# Substitutions in a minibinder against a CarD-like/TRCF domain protein

The target is a bacterial CarD-like/TRCF RNAP-interacting domain-containing protein.

Target sequence: MNEEQTKRQRFPLGAWVRHPVHGRGRIVDYEGETYVTVFGNGVVQRIPSTFEGLALVESRDDEETSRLKRAVEEVLGDHGWIDVHLEMSPRWVGGMLVLTPGRQGTQSKEVPIEGFFKKLIGVREKLRVLEQKINNHPALSAEEKLELEGYLTRCYGSLTTFNVLFAEKESQFTGQVAD

Starting binder sequence: SDAETPQDAGLPPEERRKNRRYFGIYLLYDALADRVAAARAGLDPNGRVDPDELIAVIEEIIEEFQ

Backbone model:
């Protein structure tokens, strides 16, 4: 009924928040419309996202810290520790990727789509690490960096075939360079 | 493994493991903040965390708090 009214800006994973009763805590996961929050005493609380008593504690998160936090959440999601796999469209949950040979009479093989998606995200994360190593490489010229980044862009472009698996455009492979 | 809080008492093993992992993630974010601060504490205010080092910390937390 009120699906648009239940959408709201989320406090990001890893954010410090202050709860009027529990004090300072850190958001470590989302479960539906709740923040999973760990407070300083080690207690885990599930706090409704509609609870207006939570306040974001000002922090020194710059762009590098925010980028590292995204990498952390992706790796933790890949290990099944947090529900970051909200990136996969729900229509694929429980589904199978079927590999059907072109030759008649040959057996098909089935792989759970969730397992395939986890491997796909894992490859994305390794490509992101490789990109950072290229950008920060002390011995590569600017021209060599551009050349190597071109290969990464083509890798992302090839992976856009699997964008149908993602729930939202913001999570899709966004390399607009095809092939 | 021992429950660290009254919250864990009486919980099924799966829920106790989940709470342990959440505490591990809490510690991971603190370790991340510390490493960013350490990378910048020297003479380089634009110091950056090595991604391989961050991945190693994540793997260590996963192994310890699984």
């Amino acid at each position: 009924m009120n699906e648009e009214q239940t959408k709201r800006q989320r406090f990001p994973l890893g954010a410090w928040v202050r709860h009027p009763v529990h004090g300072r805590g850190r958001i470590v996961d989302y479960e539906g419309e709740t923040y999973v929050t760990v407070f300083g005493n080690g207690v885990v609380q599930r706090i409704p996202s509609t609870f207006e008593g939570l306040a974001l504690v000002e922090s020194r998160d710059d762009e590098e810290t925010s980028r590292l936090k995204r990498a952390v959440e992706e790796v933790l999601g890949d290990h099944g520790w947090i529900d970051v796999h909200l990136e996969m469209s729900p229509r694929w949950v429980g589904g199978m990727l079927v590999l059907t040979p072109g030759r008649q009479g040959t057996q098909s093989k089935e792989v759970p789509i969730e397992g395939f998606f986890k491997k796909l995200i894992g490859v994305r994360e390794k490509l992101r690490v490789l990109e950072q190593k290229i950008n920060n490489h002390p011995a590569l010229s600017a021209e060599e960096k551009l050349e190597l980044e071109g290969y990464l862009t083509r890798c992302y472009g090839s992976l856009t075939t699997f964008n149908v698996l993602f729930a939202e455009k913001e999570s899709q492979f966004t390399g607009q360079v095809a092939d | 493994s021992d429950a660290e809080t009254p919250q864990d008492a009486g919980l099924p093993p799966e829920e106790r493991r989940k709470n342990r992992r959440y505490f591990g993630i809490y510690l991971l974010y603190d370790a991340l903040a510390d490493r960013v601060a350490a990378a910048r504490a020297g003479l380089d205010p634009n110091g950056r965390v090595d991604p391989d080092e961050l991945i190693a910390v994540i793997e260590e937390i996963i192994e310890e708090f699984q």

All structures and binding outcomes here come from computation, and none has been measured.

## Helix 1 and the start of helix 2

The first variant combines Lys18Trp and Leu28Met in binder helix 1. Lys18 forms a salt bridge with target Glu31 and lies near target Arg46, while Leu28 rests against target Val72 and Leu76. The predicted effect is strongly negative, so the starting design stays. The variant cannot be placed reliably on the target, which leaves no new contacts to interpret. Trading a charge pair for a bulky ring may hurt, but neither substitution can be blamed separately.

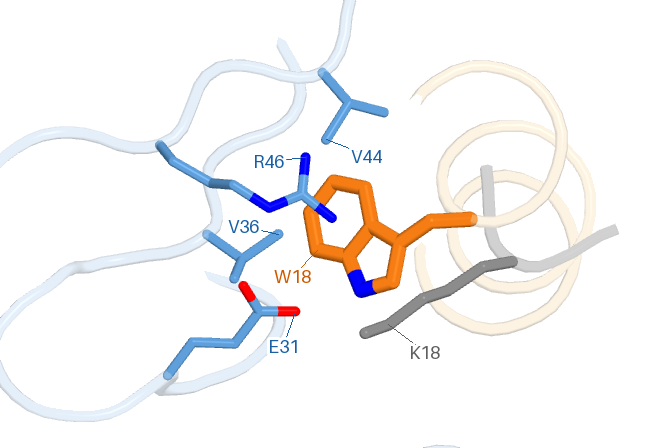
Lys18Trp, overlaid on the earlier pose near target Glu31 and Arg46, with the old side chain gray, the new one orange and target residues blue. The close-ups each come from a single predicted structure, whose polar contacts are dashed; the discussion ignores those that don't recur across predictions.

Pro51Glu changes a residue early in binder helix 2 that has no consistent target contact. It ranks better and is carried forward. Glu51 forms a salt bridge with target Arg67 and touches target Ala71. The gain could come from the charge, or simply from replacing proline with a flexible side chain that reaches the target helix.

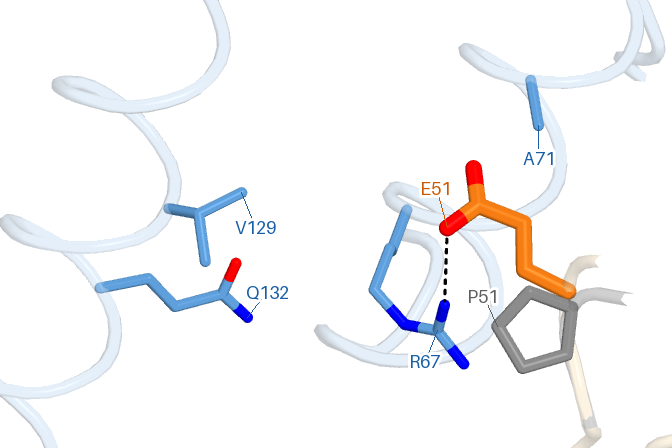
Pro51Glu beside target Arg67 and Ala71.

Ile25Val shortens a helix 1 side chain nestled among target Val28, Leu76 and Trp81. This comes out far behind in the prediction, and Ile25 stays. Valine still meets Val28 and Leu76 but misses Trp81, and the binder loop residues Arg48 and Val49 lose polar links to target Glu64 and Arg67. Isoleucine's extra carbon probably helps fill this hydrophobic site and seat the binder.

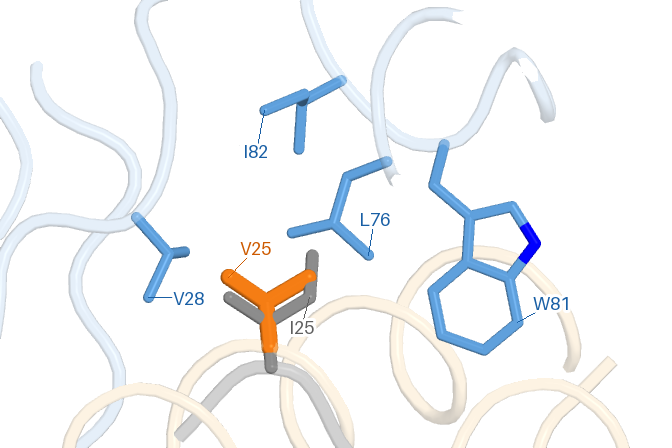
Ile25Val among target Val28, Leu76 and Trp81.

## Around target Gly42

Asp2Phe and Phe23Arg come together. Asp2, in the binder's N-terminal loop, has no lasting contact, while Phe23 in helix 1 lies against target Gly42. The pair is predicted to be beneficial, and both join the best design so far. Phe2 now covers Gly42, and Arg23 hydrogen-bonds to that glycine's backbone while also touching target Val44. Glycine leaves its backbone accessible to a ring or a hydrogen-bond donor, so either substitution could be responsible.

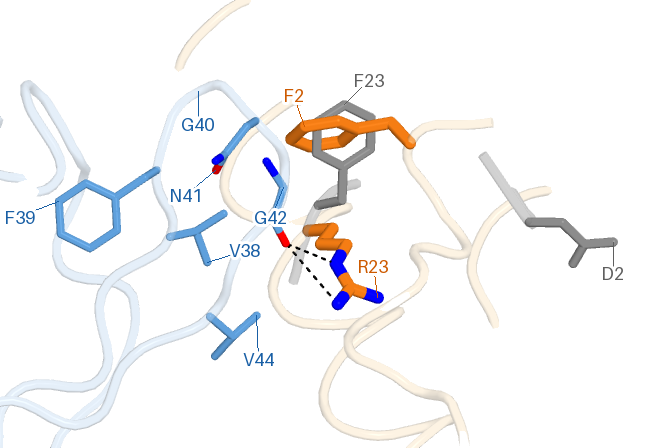
Phe23Arg and Asp2Phe around target Gly42 and Val44.

## Along the target helix to Trp81

Leu32Trp enlarges a helix 1 residue that touches target Leu68 and Lys69. The variant ranks worse and is dropped. Tryptophan additionally reaches target Thr65 and Val72, and binder Glu15 pairs with target Arg46, but binder Ile25 loses target Leu76. The large ring may shift the helix enough to disturb more valuable packing.

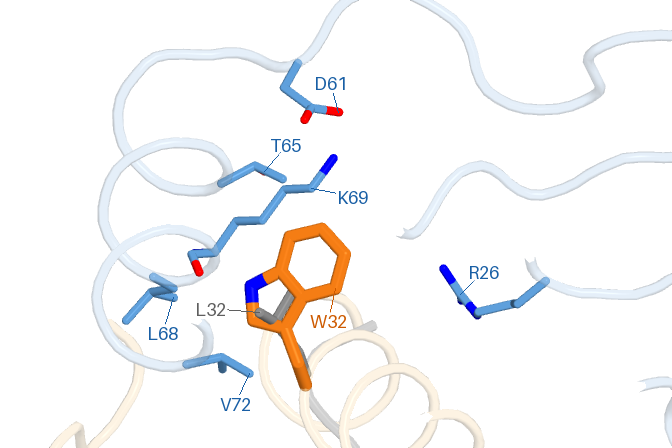
Leu32Trp against target Thr65, Leu68, Lys69 and Val72.

One turn along, Val36Met replaces a binder residue that only grazes target Thr65 and Leu68. The predicted effect is neutral, so valine remains. Methionine lies against target Glu64 and Leu68, and binder Arg40 gains a hydrogen bond to Thr65. The cost of ordering a flexible side chain may cancel these additions.

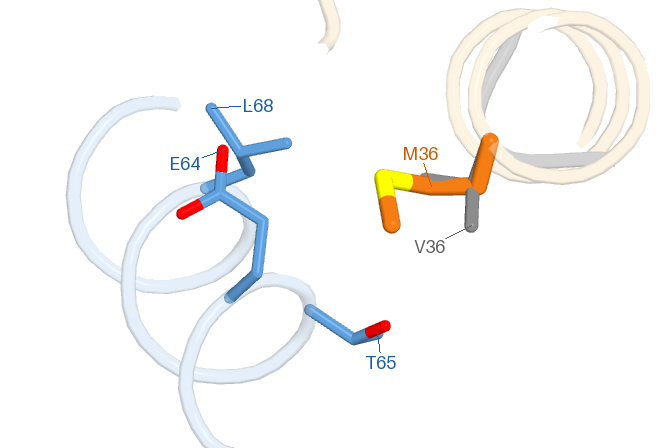
Val36Met near target Glu64, Thr65 and Leu68.

At the binder's C-terminus, Gln66Tyr alters a residue in marginal contact with target Trp81. It is predicted to be deleterious and is not kept. Tyrosine does settle against Trp81, so the contacts do not explain the result.

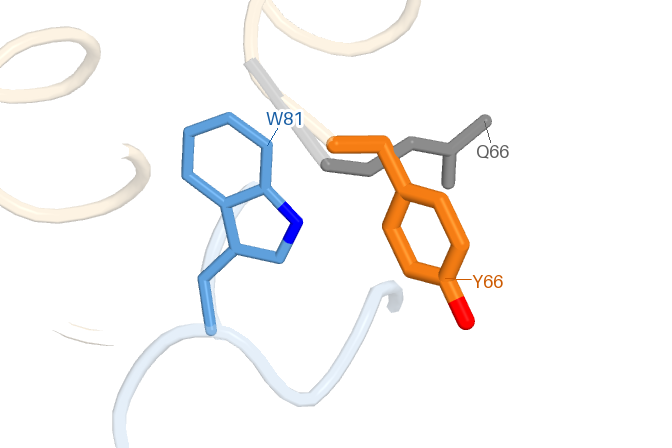
Gln66Tyr next to target Trp81.

## Charges on the target strands

Asp30Gln removes a charge from binder helix 1, where Asp30 only brushes target Arg26 in the best design so far. The predicted effect is positive, and Gln30 is retained. It hydrogen-bonds to Arg26 and leans on target Trp16. The longer, neutral side chain seems to suit a spot where a charged group and an aromatic ring lie together.

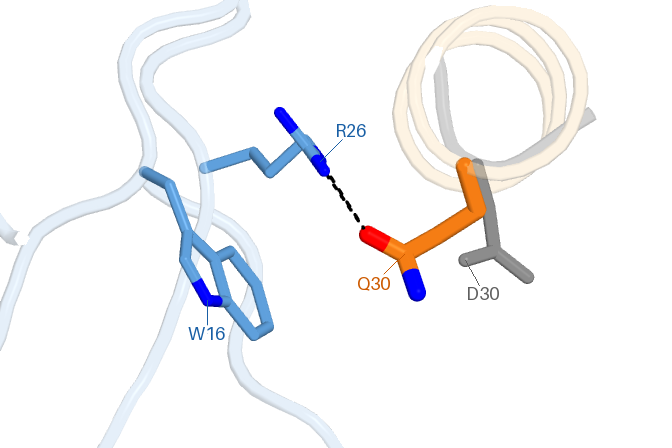
Asp30Gln with target Trp16 and Arg26.

Lys18Arg exchanges one basic residue for another where the binder pairs with target Glu31, close to target Arg46. The two rank about level, and lysine stays. Arginine keeps both the salt bridge and the nearby like charge, which presumably leaves the electrostatic balance unchanged.

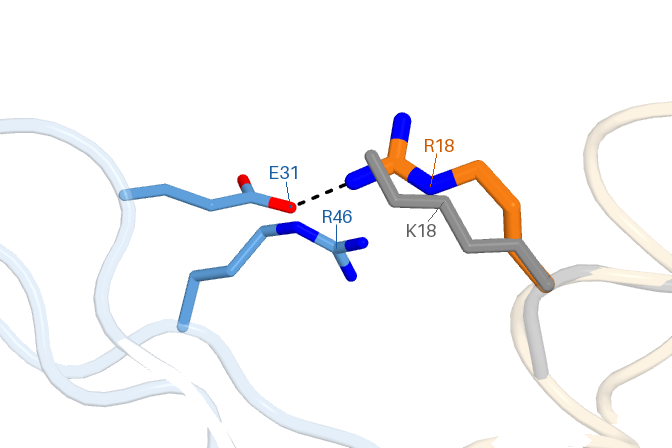
Lys18Arg near target Glu31 and Arg46.

## The helical face around target Val72

Leu28Ile moves the branch point of a helix 1 side chain that contacts target Val72 and Leu76. It comes out ahead in the prediction and is adopted. Ile28 touches only Val72 in this model, so added contact is not the explanation. Its shape may fit better between the helices.

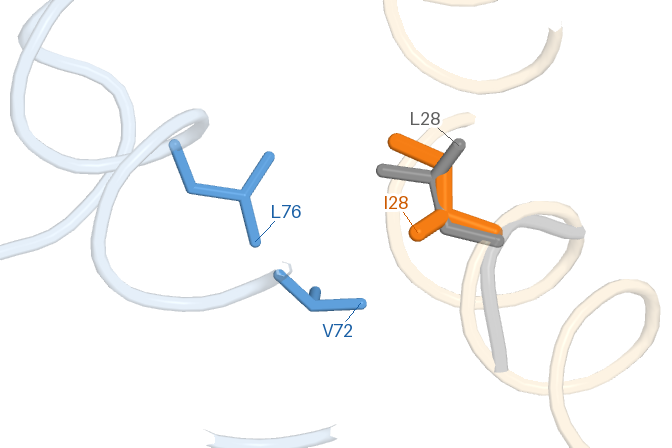
Leu28Ile facing target Val72 and Leu76.

The next variant pairs Leu32Phe with Glu59Lys. Binder Leu32 sits against target Leu68 and Lys69, and Glu59 in helix 2 hydrogen-bonds to target His79. Together they are predicted to be neutral, and neither is kept. Phe32 adds target Thr65, while Lys59 gives up the hydrogen bond and rests on target Val75. Helix 1 gains packing elsewhere, but binder Leu54 loses Leu68. These changes may offset one another, although the individual effects are unknown.

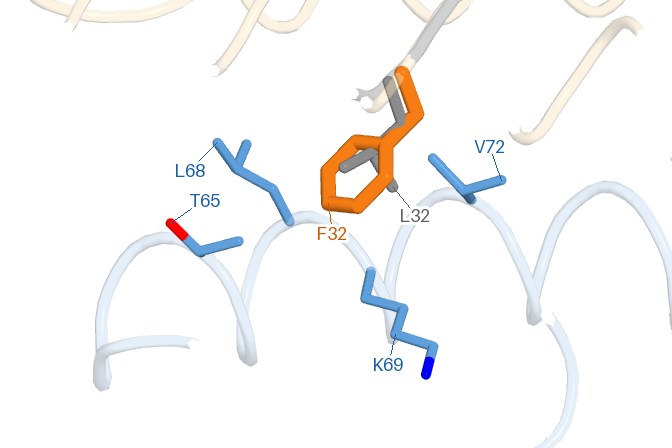
Leu32Phe beside target Thr65, Leu68 and Lys69.

Ile58Val trims a helix 2 residue lying against target Val72 and Val75. This ranks better and becomes the best design so far. Valine keeps those partners, while binder Ile28, Tyr29 and Ile55 gain contact with target Leu76, Glu73 and Val72, respectively. A smaller side chain here probably lets both binder helices settle closer.

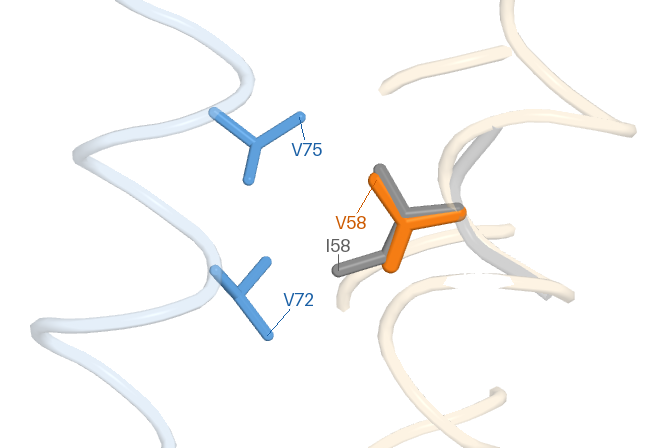
Ile58Val against target Val72 and Val75.

Glu51Gln neutralizes the binder residue that now pairs with target Arg67 and touches target Leu68. The ranking hardly moves, and Glu51 stays. Glutamine keeps the Leu68 contact without the salt bridge. This suggests that the earlier gain at position 51 owes more to packing, or to removing proline, than to charge.

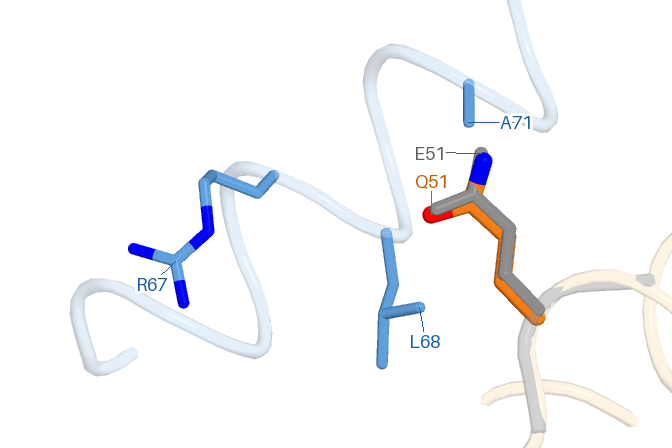
Glu51Gln near target Arg67, Leu68 and Ala71.

## The helix 1 tyrosines and the N-terminal loop

Tyr22Phe removes a binder hydroxyl. Tyr22 hydrogen-bonds to target Asp29 and Glu31, and its ring lies across target Val28, Asp29, Val36 and Val44. The substitution is predicted to be neutral and is not carried forward. Phenylalanine preserves the packing without the hydrogen bonds, which apparently add little, perhaps because water serves those carboxylates equally well.

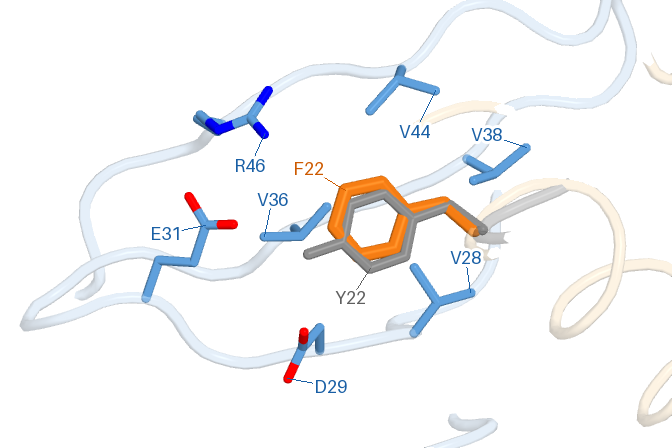
Tyr22Phe over target Val28, Asp29, Glu31, Val36 and Val44.

Tyr29Arg replaces a binder ring that contacts target Leu13, Gly14, Arg26, Lys69 and Glu73, with a hydrogen bond to the last. The variant comes out behind in the prediction, so Tyr29 remains. Arginine forms a salt bridge with Glu73 and keeps Gly14 and Arg26, but loses Leu13 and Lys69, and binder Ile28 parts from target Leu76. A charge pair seems a poor replacement for the ring's broad packing.

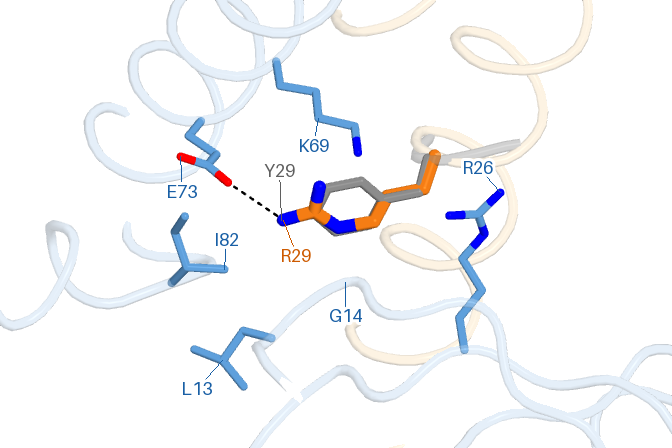
Tyr29Arg among target Leu13, Gly14, Arg26, Lys69 and Glu73.

Ala3Leu enlarges a residue in the binder's N-terminal loop that has no stable target partner. The predicted effect is negligible, and alanine is retained. Leucine finds no partner either, which probably explains the result, although neighboring Phe2 picks up target Asn41.

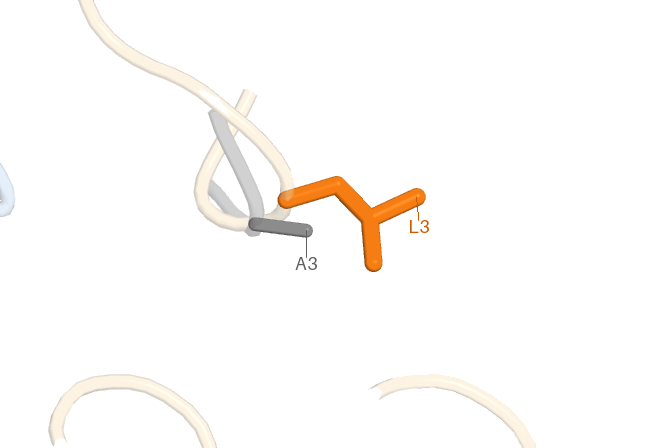
Ala3Leu, with no target residue near enough to be drawn.

Tyr22Arg puts a charge where the binder's ring covers target Val28, Val36 and Val44 and its hydroxyl bonds to target Asp29 and Glu31. It ranks about the same, so Tyr22 stays. Arginine still covers the valines and forms a salt bridge with Glu31, close to target Arg46, while binder Lys18 loses both of those interactions. Arg22 appears to take over the lysine's role, with its aliphatic stem standing in for the ring.

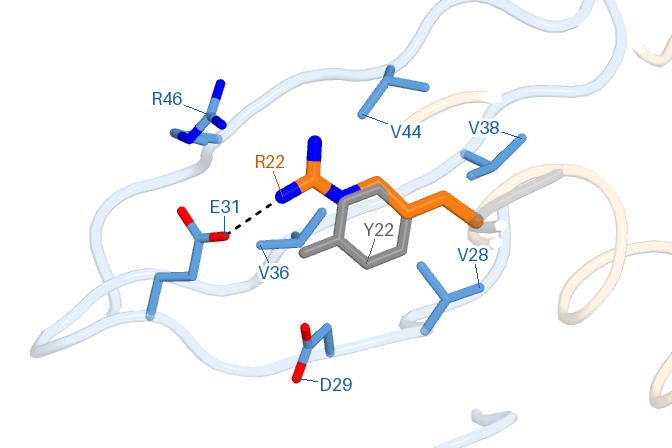
Tyr22Arg near target Val28, Glu31, Val36, Val44 and Arg46.

## The whole interface

The best design overall carries Asp2Phe, Phe23Arg, Leu28Ile, Asp30Gln, Pro51Glu and Ile58Val. It ranks far better than the start, and its interface is predicted with confidence.

Final binder sequence: SFAETPQDAGLPPEERRKNRRYRGIYLIYQALADRVAAARAGLDPNGRVDEDELIAVVEEIIEEFQ

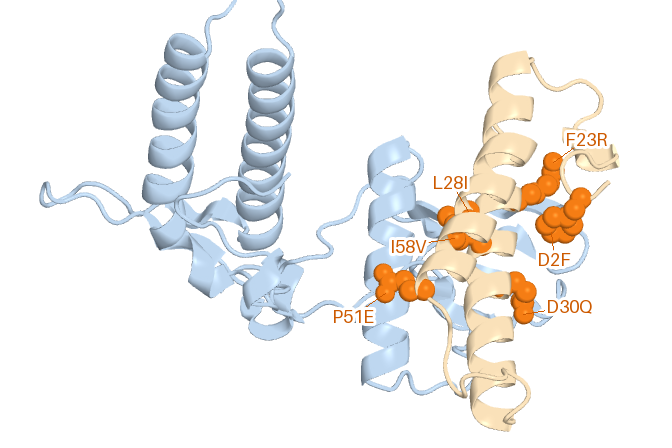
The final complex, with the target pale blue, the binder pale orange and the side chains that differ from the start as orange spheres.

The predictions favor a hydrophobic core with closely matched side-chain sizes. On the binder, that means isoleucine at 25 to reach target Trp81, isoleucine at 28 and valine at 58 against the target helix, and leucine at 32. Binder Tyr29 spans the target's loop, strand and helix. Binder Tyr26 and Ile62 also pack broadly in the model, though neither is varied.

Around that core, the predictions favor binder Gln30 facing target Arg26, glutamate or glutamine at binder position 51, and the Phe2 and Arg23 pair at target Gly42. Binder position 22 accepts tyrosine, phenylalanine or arginine, each covering the target's strand valines, and position 18 accepts lysine or arginine.

They disfavor shortening Ile25, placing tryptophan at 32 or tyrosine at 66, exchanging Tyr29 for arginine, and combining Lys18Trp with Leu28Met. An added contact or salt bridge is not enough to improve predicted binding, especially when it comes at the expense of existing packing.